Q: A tryptophan on a helix marks this site on a plasmid stabilization system protein from Alphaproteobacteria.

The target sequence is: MTRPWRLTRQAEESLTEIALWTYETFGPAQAEAYEAELLDCCERIAAGEAVTQGCDVLVPGAEGLRFARAGGHHVVFVEREGAVVVVDVVHQRMDLARRVRELGH

The starting antibody Fv is: VH: QVQLVQSGAEVKKPGASVKVSCKASGYTFTKFSMHWVRQAPGQGLEWMGYIYSKDGEIKYNEKFKGKATMTSDTSASTAYMELSSLRSDDTAVYYCARLVGPSILVFLYWGQGTTVTVSS VL: DIVMTQSPSTLSASVGDRVTITCKASQSIEKELAWYQQKPGKAPKLLISDASILVSGVPSRFSGSGSGTEFTLTISSLQPDDFATYFCQQFYSDTATFGQGTKLEIK

Folding the sequences together gives this model.
Amino acid sequence: MTRPWRLTRQAEESLTEIALWTYETFGPAQAEAYEAELLDCCERIAAGEAVTQGCDVLVPGAEGLRFARAGGHHVVFVEREGAVVVVDVVHQRMDLARRVRELGH
Amino acid sequence: QVQLVQSGAEVKKPGASVKVSCKASGYTFTKFSMHWVRQAPGQGLEWMGYIYSKDGEIKYNEKFKGKATMTSDTSASTAYMELSSLRSDDTAVYYCARLVGPSILVFLYWGQGTTVTVSS
Amino acid sequence: DIVMTQSPSTLSASVGDRVTITCKASQSIEKELAWYQQKPGKAPKLLISDASILVSGVPSRFSGSGSGTEFTLTISSLQPDDFATYFCQQFYSDTATFGQGTKLEIK
């Protein structure tokens, strides 16, 4: 059974920005496909079917934050009260440690 | 419409410095880092690093630490790159470039390039 | 640094030809590879990202393939506008590195 999951405002904004530049650069078909891939990753996290890691391997003190890979991005989340809260979506090779620090570790 | 307009060509003697500008328009300057890429005559492209004007974060390719200094003026939507202690092998075209997305190290928008010639 | 090696360095071809340019990475970069076209005196132009995804407006005669360490750019039927230098670039690491370029010349 899949746990409930939701996006924070930051995660929604990140997904919107990814969709906009994907659309502008690659067109609507690629933007739709990539958005679906990112959202499917959220579903897999909530189902316990995604490979995940702790963010504390990147940023000391980031306990409780985890990430899973989706395409060229990381879905950053926490698990709270039987639910998954997606707190951001960040590019996997750039800015992950910086964004994790900004999310309050 | 995103546009990056660079300062004009420079001719310098060894030991001098040069400061190249890149004025951005058509997007929110603080949402994207500004990258610099060099191309020596007849050669390939080399990524030099970036400046992220929102928080002042700078990353240099190790090859260019000590040679290049990147700054920005957010109020003017302009990035700068200064090259110090110029040598003849600093002769190149220097491009500013903006990423596809804010965090994707793939370059969609490019300035027209600034030719820096260092001759003795 | 991840070293990107292109082959050939120079390729002569005629309008209508099918050409293939290869790019090898010194370690796996998965699919995190871009292709650029550059004409003399001009800035590079992004053609393809993620090994195979065409930028909007790039002609469909351009295609990319590969993953891991080996990648190809294919132009299925050369047009006069396609004579240029082509660069691959990895974005797997937090630094960008480019191949040395392949100059595609008219025969």

How should I read the results?

A: Structures and outcomes alike are computed, not measured, with each effect drawn from comparing predicted interfaces. HC and LC mark the binder's heavy and light chains, each numbered sequentially. Every step is compared with the template, the best design so far.

Q: HC Leu108 rests against target Thr25, and LC Glu30 forms a salt bridge with target Arg69. What do HC L108H and LC E30Y do?

A: The modelled interaction stays about level, so the template stands. Histidine still touches Thr25, and tyrosine lies against Arg69, perhaps offsetting the lost charge pair.

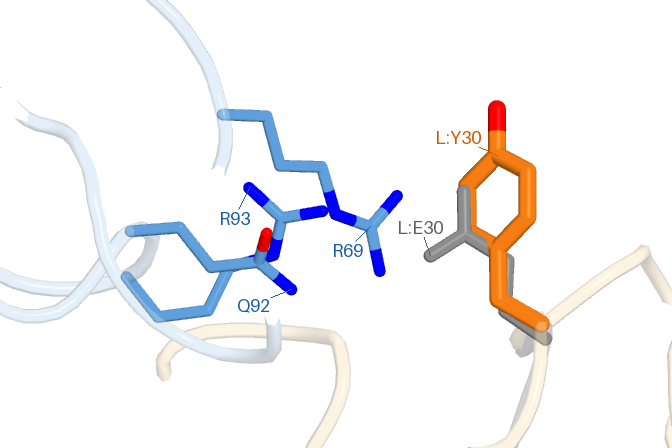
LC E30Y beside target Arg69, Gln92 and Arg93, with the old side chain gray, the new one orange and target residues blue. The close-ups each come from a single predicted structure, whose polar contacts are dashed; the text goes by what most predictions agree on, which may be fewer bonds.

Q: LC Tyr92 hydrogen-bonds through its backbone to target Arg93. What about LC Y92S?

A: Predicted strength hardly changes. Serine keeps that bond, which needs no ring. The pose shifts, and LC Glu32 switches its salt bridge from target Arg69 to Arg93.

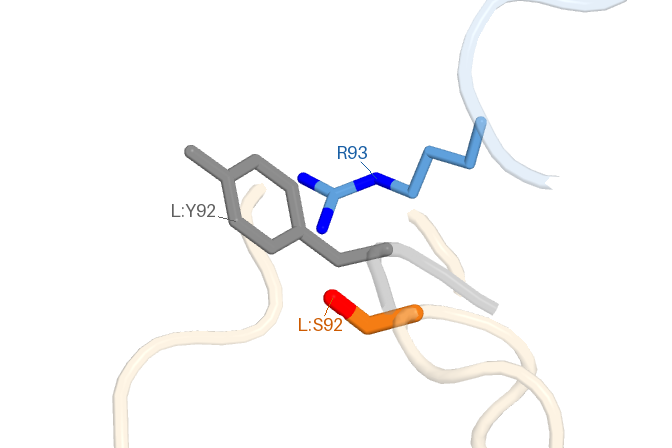
LC Y92S beside target Arg93.

Q: And HC L108Y with LC S56R? Both original residues meet target Thr25, the serine backbone to backbone.

A: Again the modelled interaction holds steady. Both contacts survive in a shifted pose, and arginine reaches target Tyr23 and Phe26 without evident benefit.

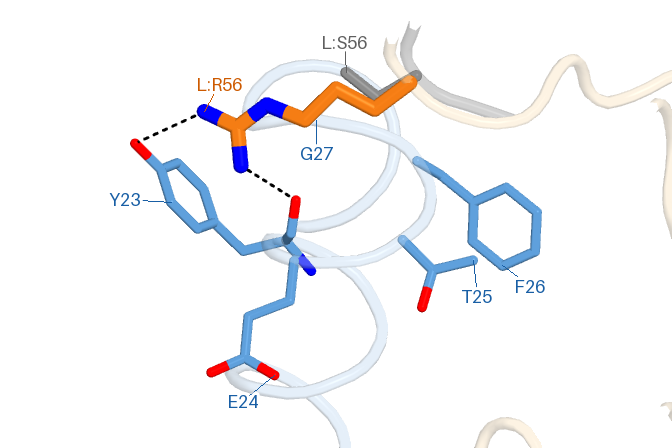
LC S56R beside target Tyr23 through Gly27.

Q: HC Gly101 grazes target Trp21. Suppose HC G101R accompanies LC Y92F, at the backbone link to target Arg93?

A: The modelled interaction gets weaker. No reliable pose emerges, so contacts cannot show which substitution is responsible.

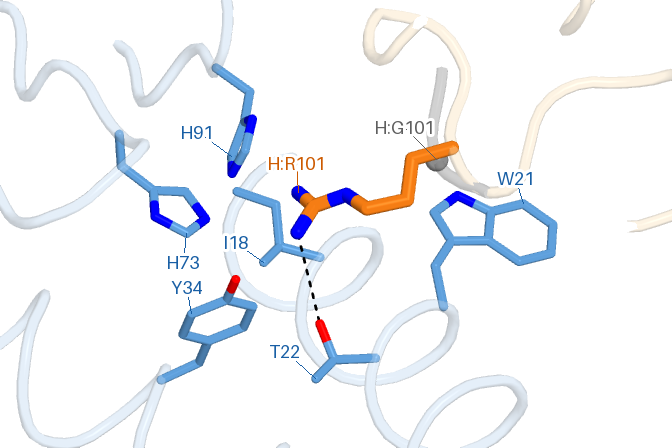
HC G101R near target Trp21, Thr22, His73 and His91.

Q: HC Leu108 and LC Val55 both touch target Thr25. How do HC L108S and LC V55L fare?

A: They make the modelled interaction much weaker and leave the pose uncertain. Serine may be too small there, or leucine too bulky.

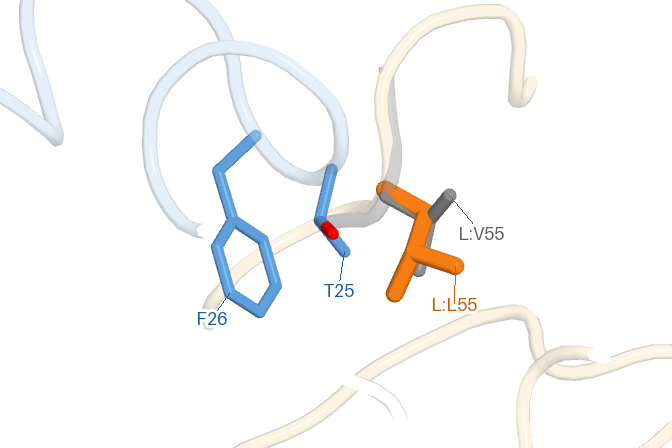
LC V55L beside target Thr25 and Phe26.

Q: HC Tyr50 lies against target Met94. What follows from HC Y50T?

A: The modelled interaction gets stronger, and this becomes the template. Threonine has no lasting target contact, but HC Lys59 now meets Met94, HC Tyr52 hydrogen-bonds to target Asp95, and HC Ser103 to the backbone of target His91. Removing the ring may let neighbours settle closer.

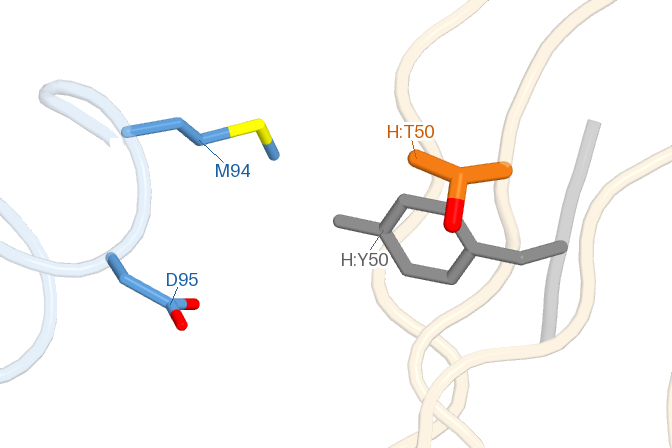
HC Y50T near target Met94 and Asp95.

Q: HC Glu57 pairs with target Arg98, while LC Asp94 hydrogen-bonds to the backbone of target Arg93 and Met94. What of HC E57L with LC D94Q?

A: The result is a much weaker modelled interaction, with no dependable pose. Losing either carboxylate could undo those polar links.

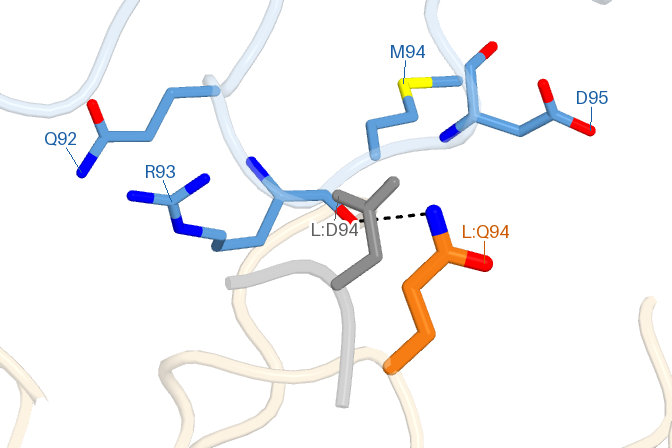
LC D94Q beside target Gln92 through Asp95.

Q: HC Ser103 hydrogen-bonds with target His91 and Gln92. What does HC S103A do?

A: It weakens the modelled interaction. Alanine touches target Ile18 and His91, and its backbone bonds to target His73, while HC Ile104 loses His91. In this template, the hydroxyl probably helps position the loop.

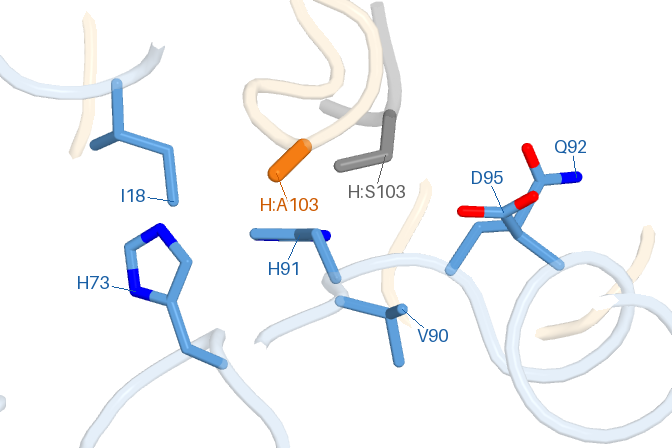
HC S103A near target Ile18, His73, His91 and Gln92.

Q: What if HC S103D replaces that serine, and HC L108D the leucine on target Thr25?

A: The modelled interaction gets far weaker, and the pose is unresolved. Burying charge at either position is plausibly costly.

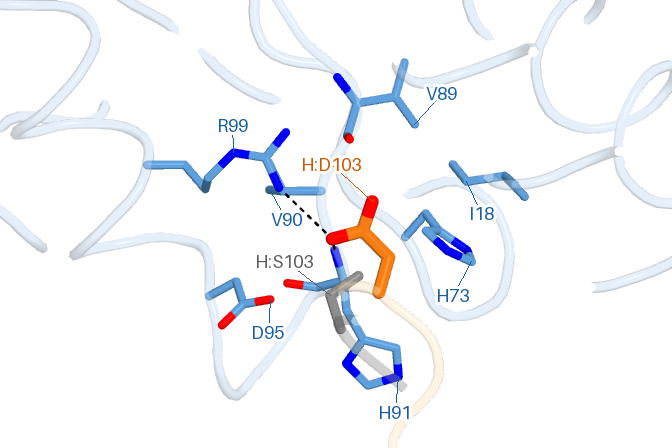
HC S103D near target His73, His91 and Asp95.

Q: HC Ile58 has no consistent target contact, and HC Gly101 only brushes target Trp21. How about HC I58Y with HC G101Y?

A: Together they strengthen the modelled interaction, and both enter the template. HC Tyr101 nestles against target Trp21, Thr22 and His73, hydrogen-bonding to Thr22, while HC Ser103 trades its bonds with target His91 for Gln92 and Asp95. A ring with a polar tip seems suited to this partly aromatic patch. HC Tyr58 makes no stable contact, though an indirect contribution remains possible.

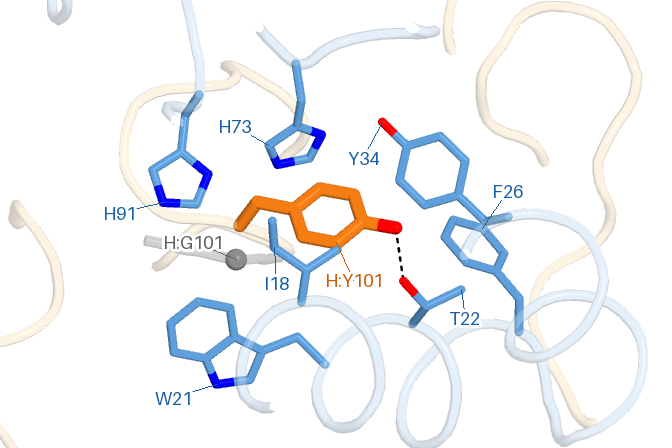
HC G101Y near target Trp21, Thr22 and His73.

Q: LC Glu30 pairs with target Arg69, and LC Val55 touches target Thr25 and Phe26. What happens with LC E30D and LC V55A?

A: The modelled interaction weakens sharply, without a trustworthy pose. Either shortened side chain might fail to reach its partners.

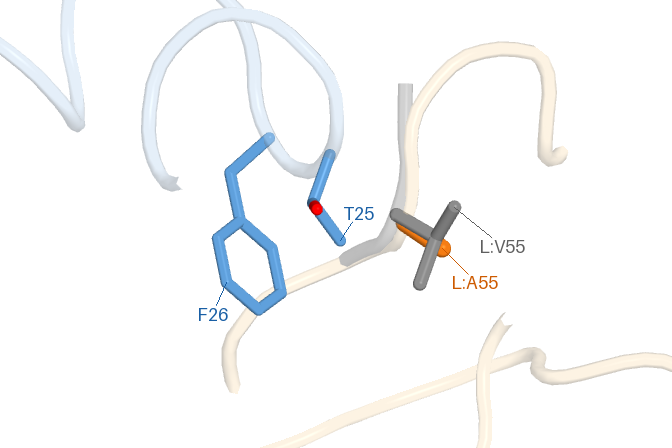
LC V55A, laid onto the template's pose, beside target Thr25 and Phe26.

Q: HC Pro102 sits against target Trp21 and His91, and HC Leu105 skims target Gln92. And HC P102Q with HC L105Y?

A: This pair gives a far weaker modelled interaction and no clear placement. The loop may need proline's rigidity, or lack room for another ring.

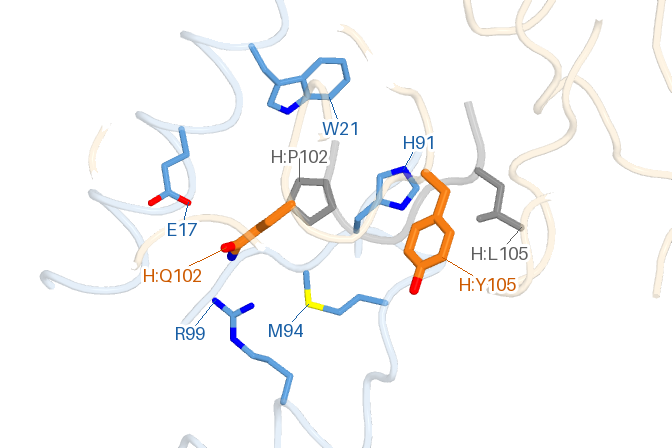
HC P102Q and L105Y near target Trp21, His91 and Met94.

Q: HC Ser33 lacks a regular target contact, while HC Ser103 now bonds to target Gln92 and Asp95. What comes of HC S33T with HC S103A?

A: The modelled interaction gets stronger, and both are carried forward. Alanine rests on Gln92, and threonine has no lasting target contact. Elsewhere, target Glu24 gains a salt bridge from HC Arg98 and a hydrogen bond from HC Tyr109. Alanine was unfavorable earlier, so either the altered loop now accommodates it or threonine compensates.

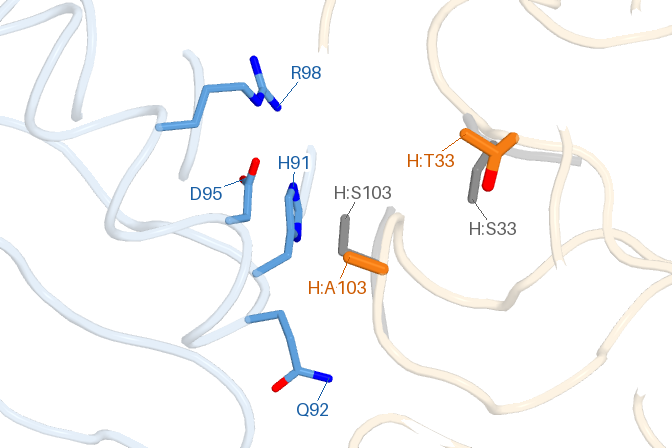
HC S103A and S33T with target His91, Gln92, Asp95 and Arg98.

Q: HC Phe32 and HC Tyr101 both lean on target Trp21. What about HC F32L with HC Y101H?

A: The modelled interaction becomes much weaker. The pose shifts, leucine loses Trp21, and histidine touches target Trp21 and His91 but misses Thr22 and His73. Reduced aromatic coverage is a likely cause.

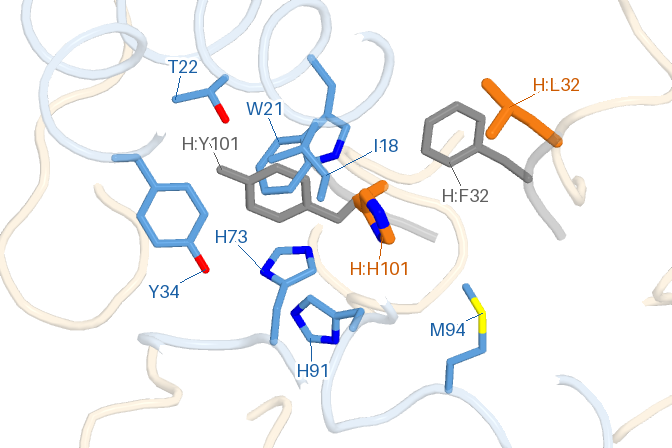
HC Y101H and F32L near target Trp21, Thr22, His73 and His91.

Q: Suppose HC Y101G takes that tyrosine off target Trp21, while HC I104P replaces an isoleucine touching target His91?

A: Predicted strength falls steeply, and no pose is convincing. Glycine presumably leaves a gap, and proline may distort the loop.

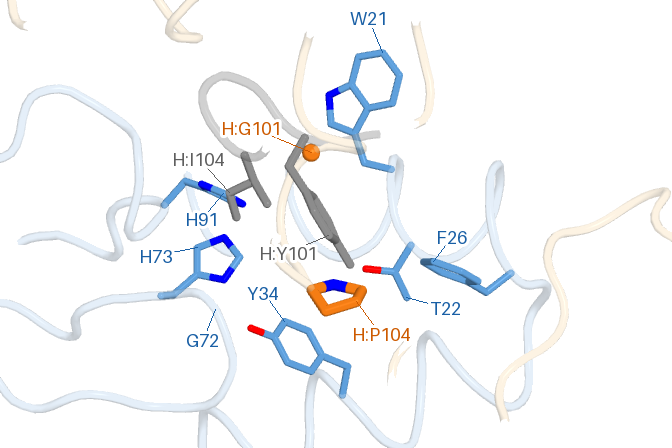
HC Y101G and I104P near target Trp21, Thr22, His73 and His91.

Q: LC Ser49 and LC Ser56 touch target Phe26, and the latter shares a backbone bond with target Thr25. How do LC S49N and LC S56T compare?

A: They leave the modelled interaction much weaker. Asparagine keeps Phe26, and threonine adds bonds to the target backbone at Thr25 and Gly27, so local contacts explain little. The links to target Glu24 disappear, which may matter more.

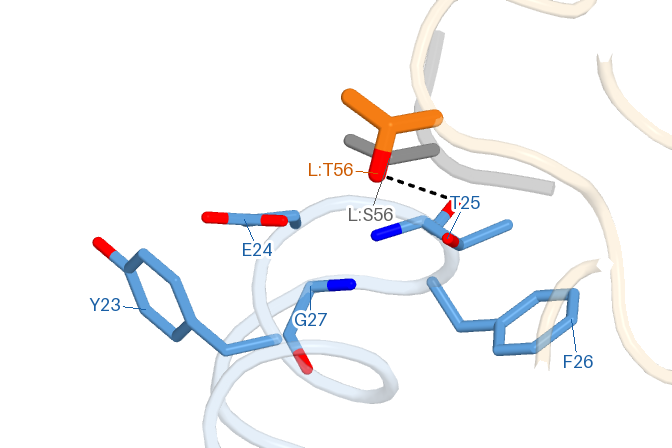
LC S56T beside target Tyr23 through Gly27.

Q: HC Val100 contacts target Thr25. What does HC V100I do?

A: With just one added carbon, the modelled interaction gets far weaker. Isoleucine touches both Thr25 and target Phe26, so the contacts don't explain it, though crowding is possible.

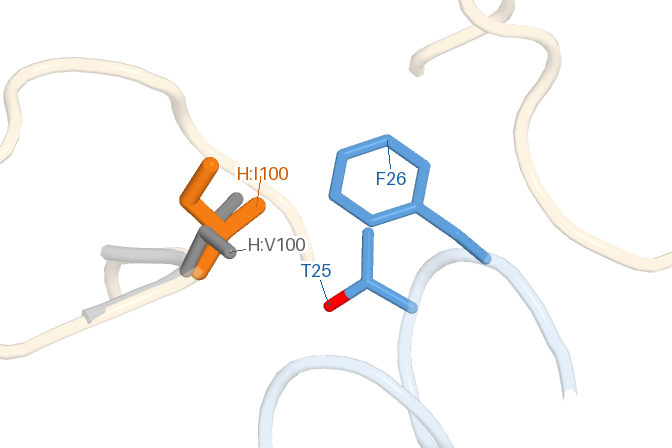
HC V100I beside target Thr25 and Phe26.

Q: Which design comes out best overall?

A: The one carrying HC S33T, Y50T, I58Y, G101Y and S103A, with LC unchanged. Its modelled interaction is far stronger than the starting design's, and confidence in its interface is moderate.

Its sequence is: VH: QVQLVQSGAEVKKPGASVKVSCKASGYTFTKFTMHWVRQAPGQGLEWMGTIYSKDGEYKYNEKFKGKATMTSDTSASTAYMELSSLRSDDTAVYYCARLVYPAILVFLYWGQGTTVTVSS VL: DIVMTQSPSTLSASVGDRVTITCKASQSIEKELAWYQQKPGKAPKLLISDASILVSGVPSRFSGSGSGTEFTLTISSLQPDDFATYFCQQFYSDTATFGQGTKLEIK

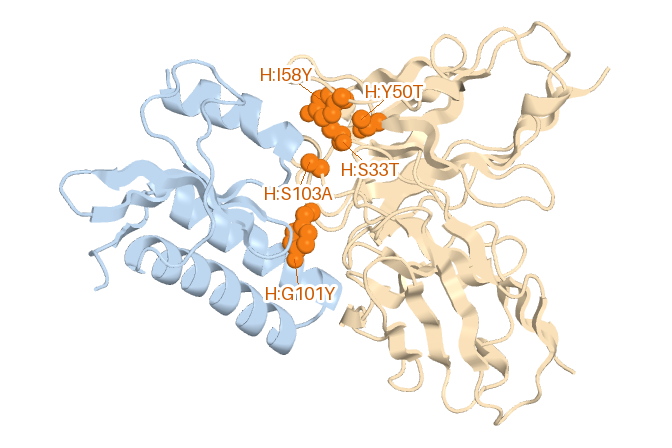
The whole final complex, with the target pale blue, the binder pale orange and side chains that differ from the start as orange spheres.

Q: What does this target want from a binder?

A: The predictions favor rings around target Trp21: HC Phe32, HC Pro102 and HC Tyr101, which also hydrogen-bonds to target Thr22. At target Thr25 and Phe26, they favor compact residues, namely HC Val100, LC Val55 and LC Ser49, plus a backbone bond from LC Ser56. HC Ile104 supplies nonpolar contact with target His91. Complementary charges complete the interface, with HC Lys31 and HC Arg98 facing target Glu17 and Glu24, and LC Glu30 and LC Glu32 facing target Arg69.

They also favor threonine over tyrosine at HC position 50, while alanine at HC position 103 depends on its surroundings. The clearest substitution to avoid is HC V100I. With less certainty, because those substitutions come in pairs, the predictions disfavor new charges at HC positions 101 and 103, serine or aspartate at HC position 108, resizing LC Val55, and stripping rings away from target Trp21.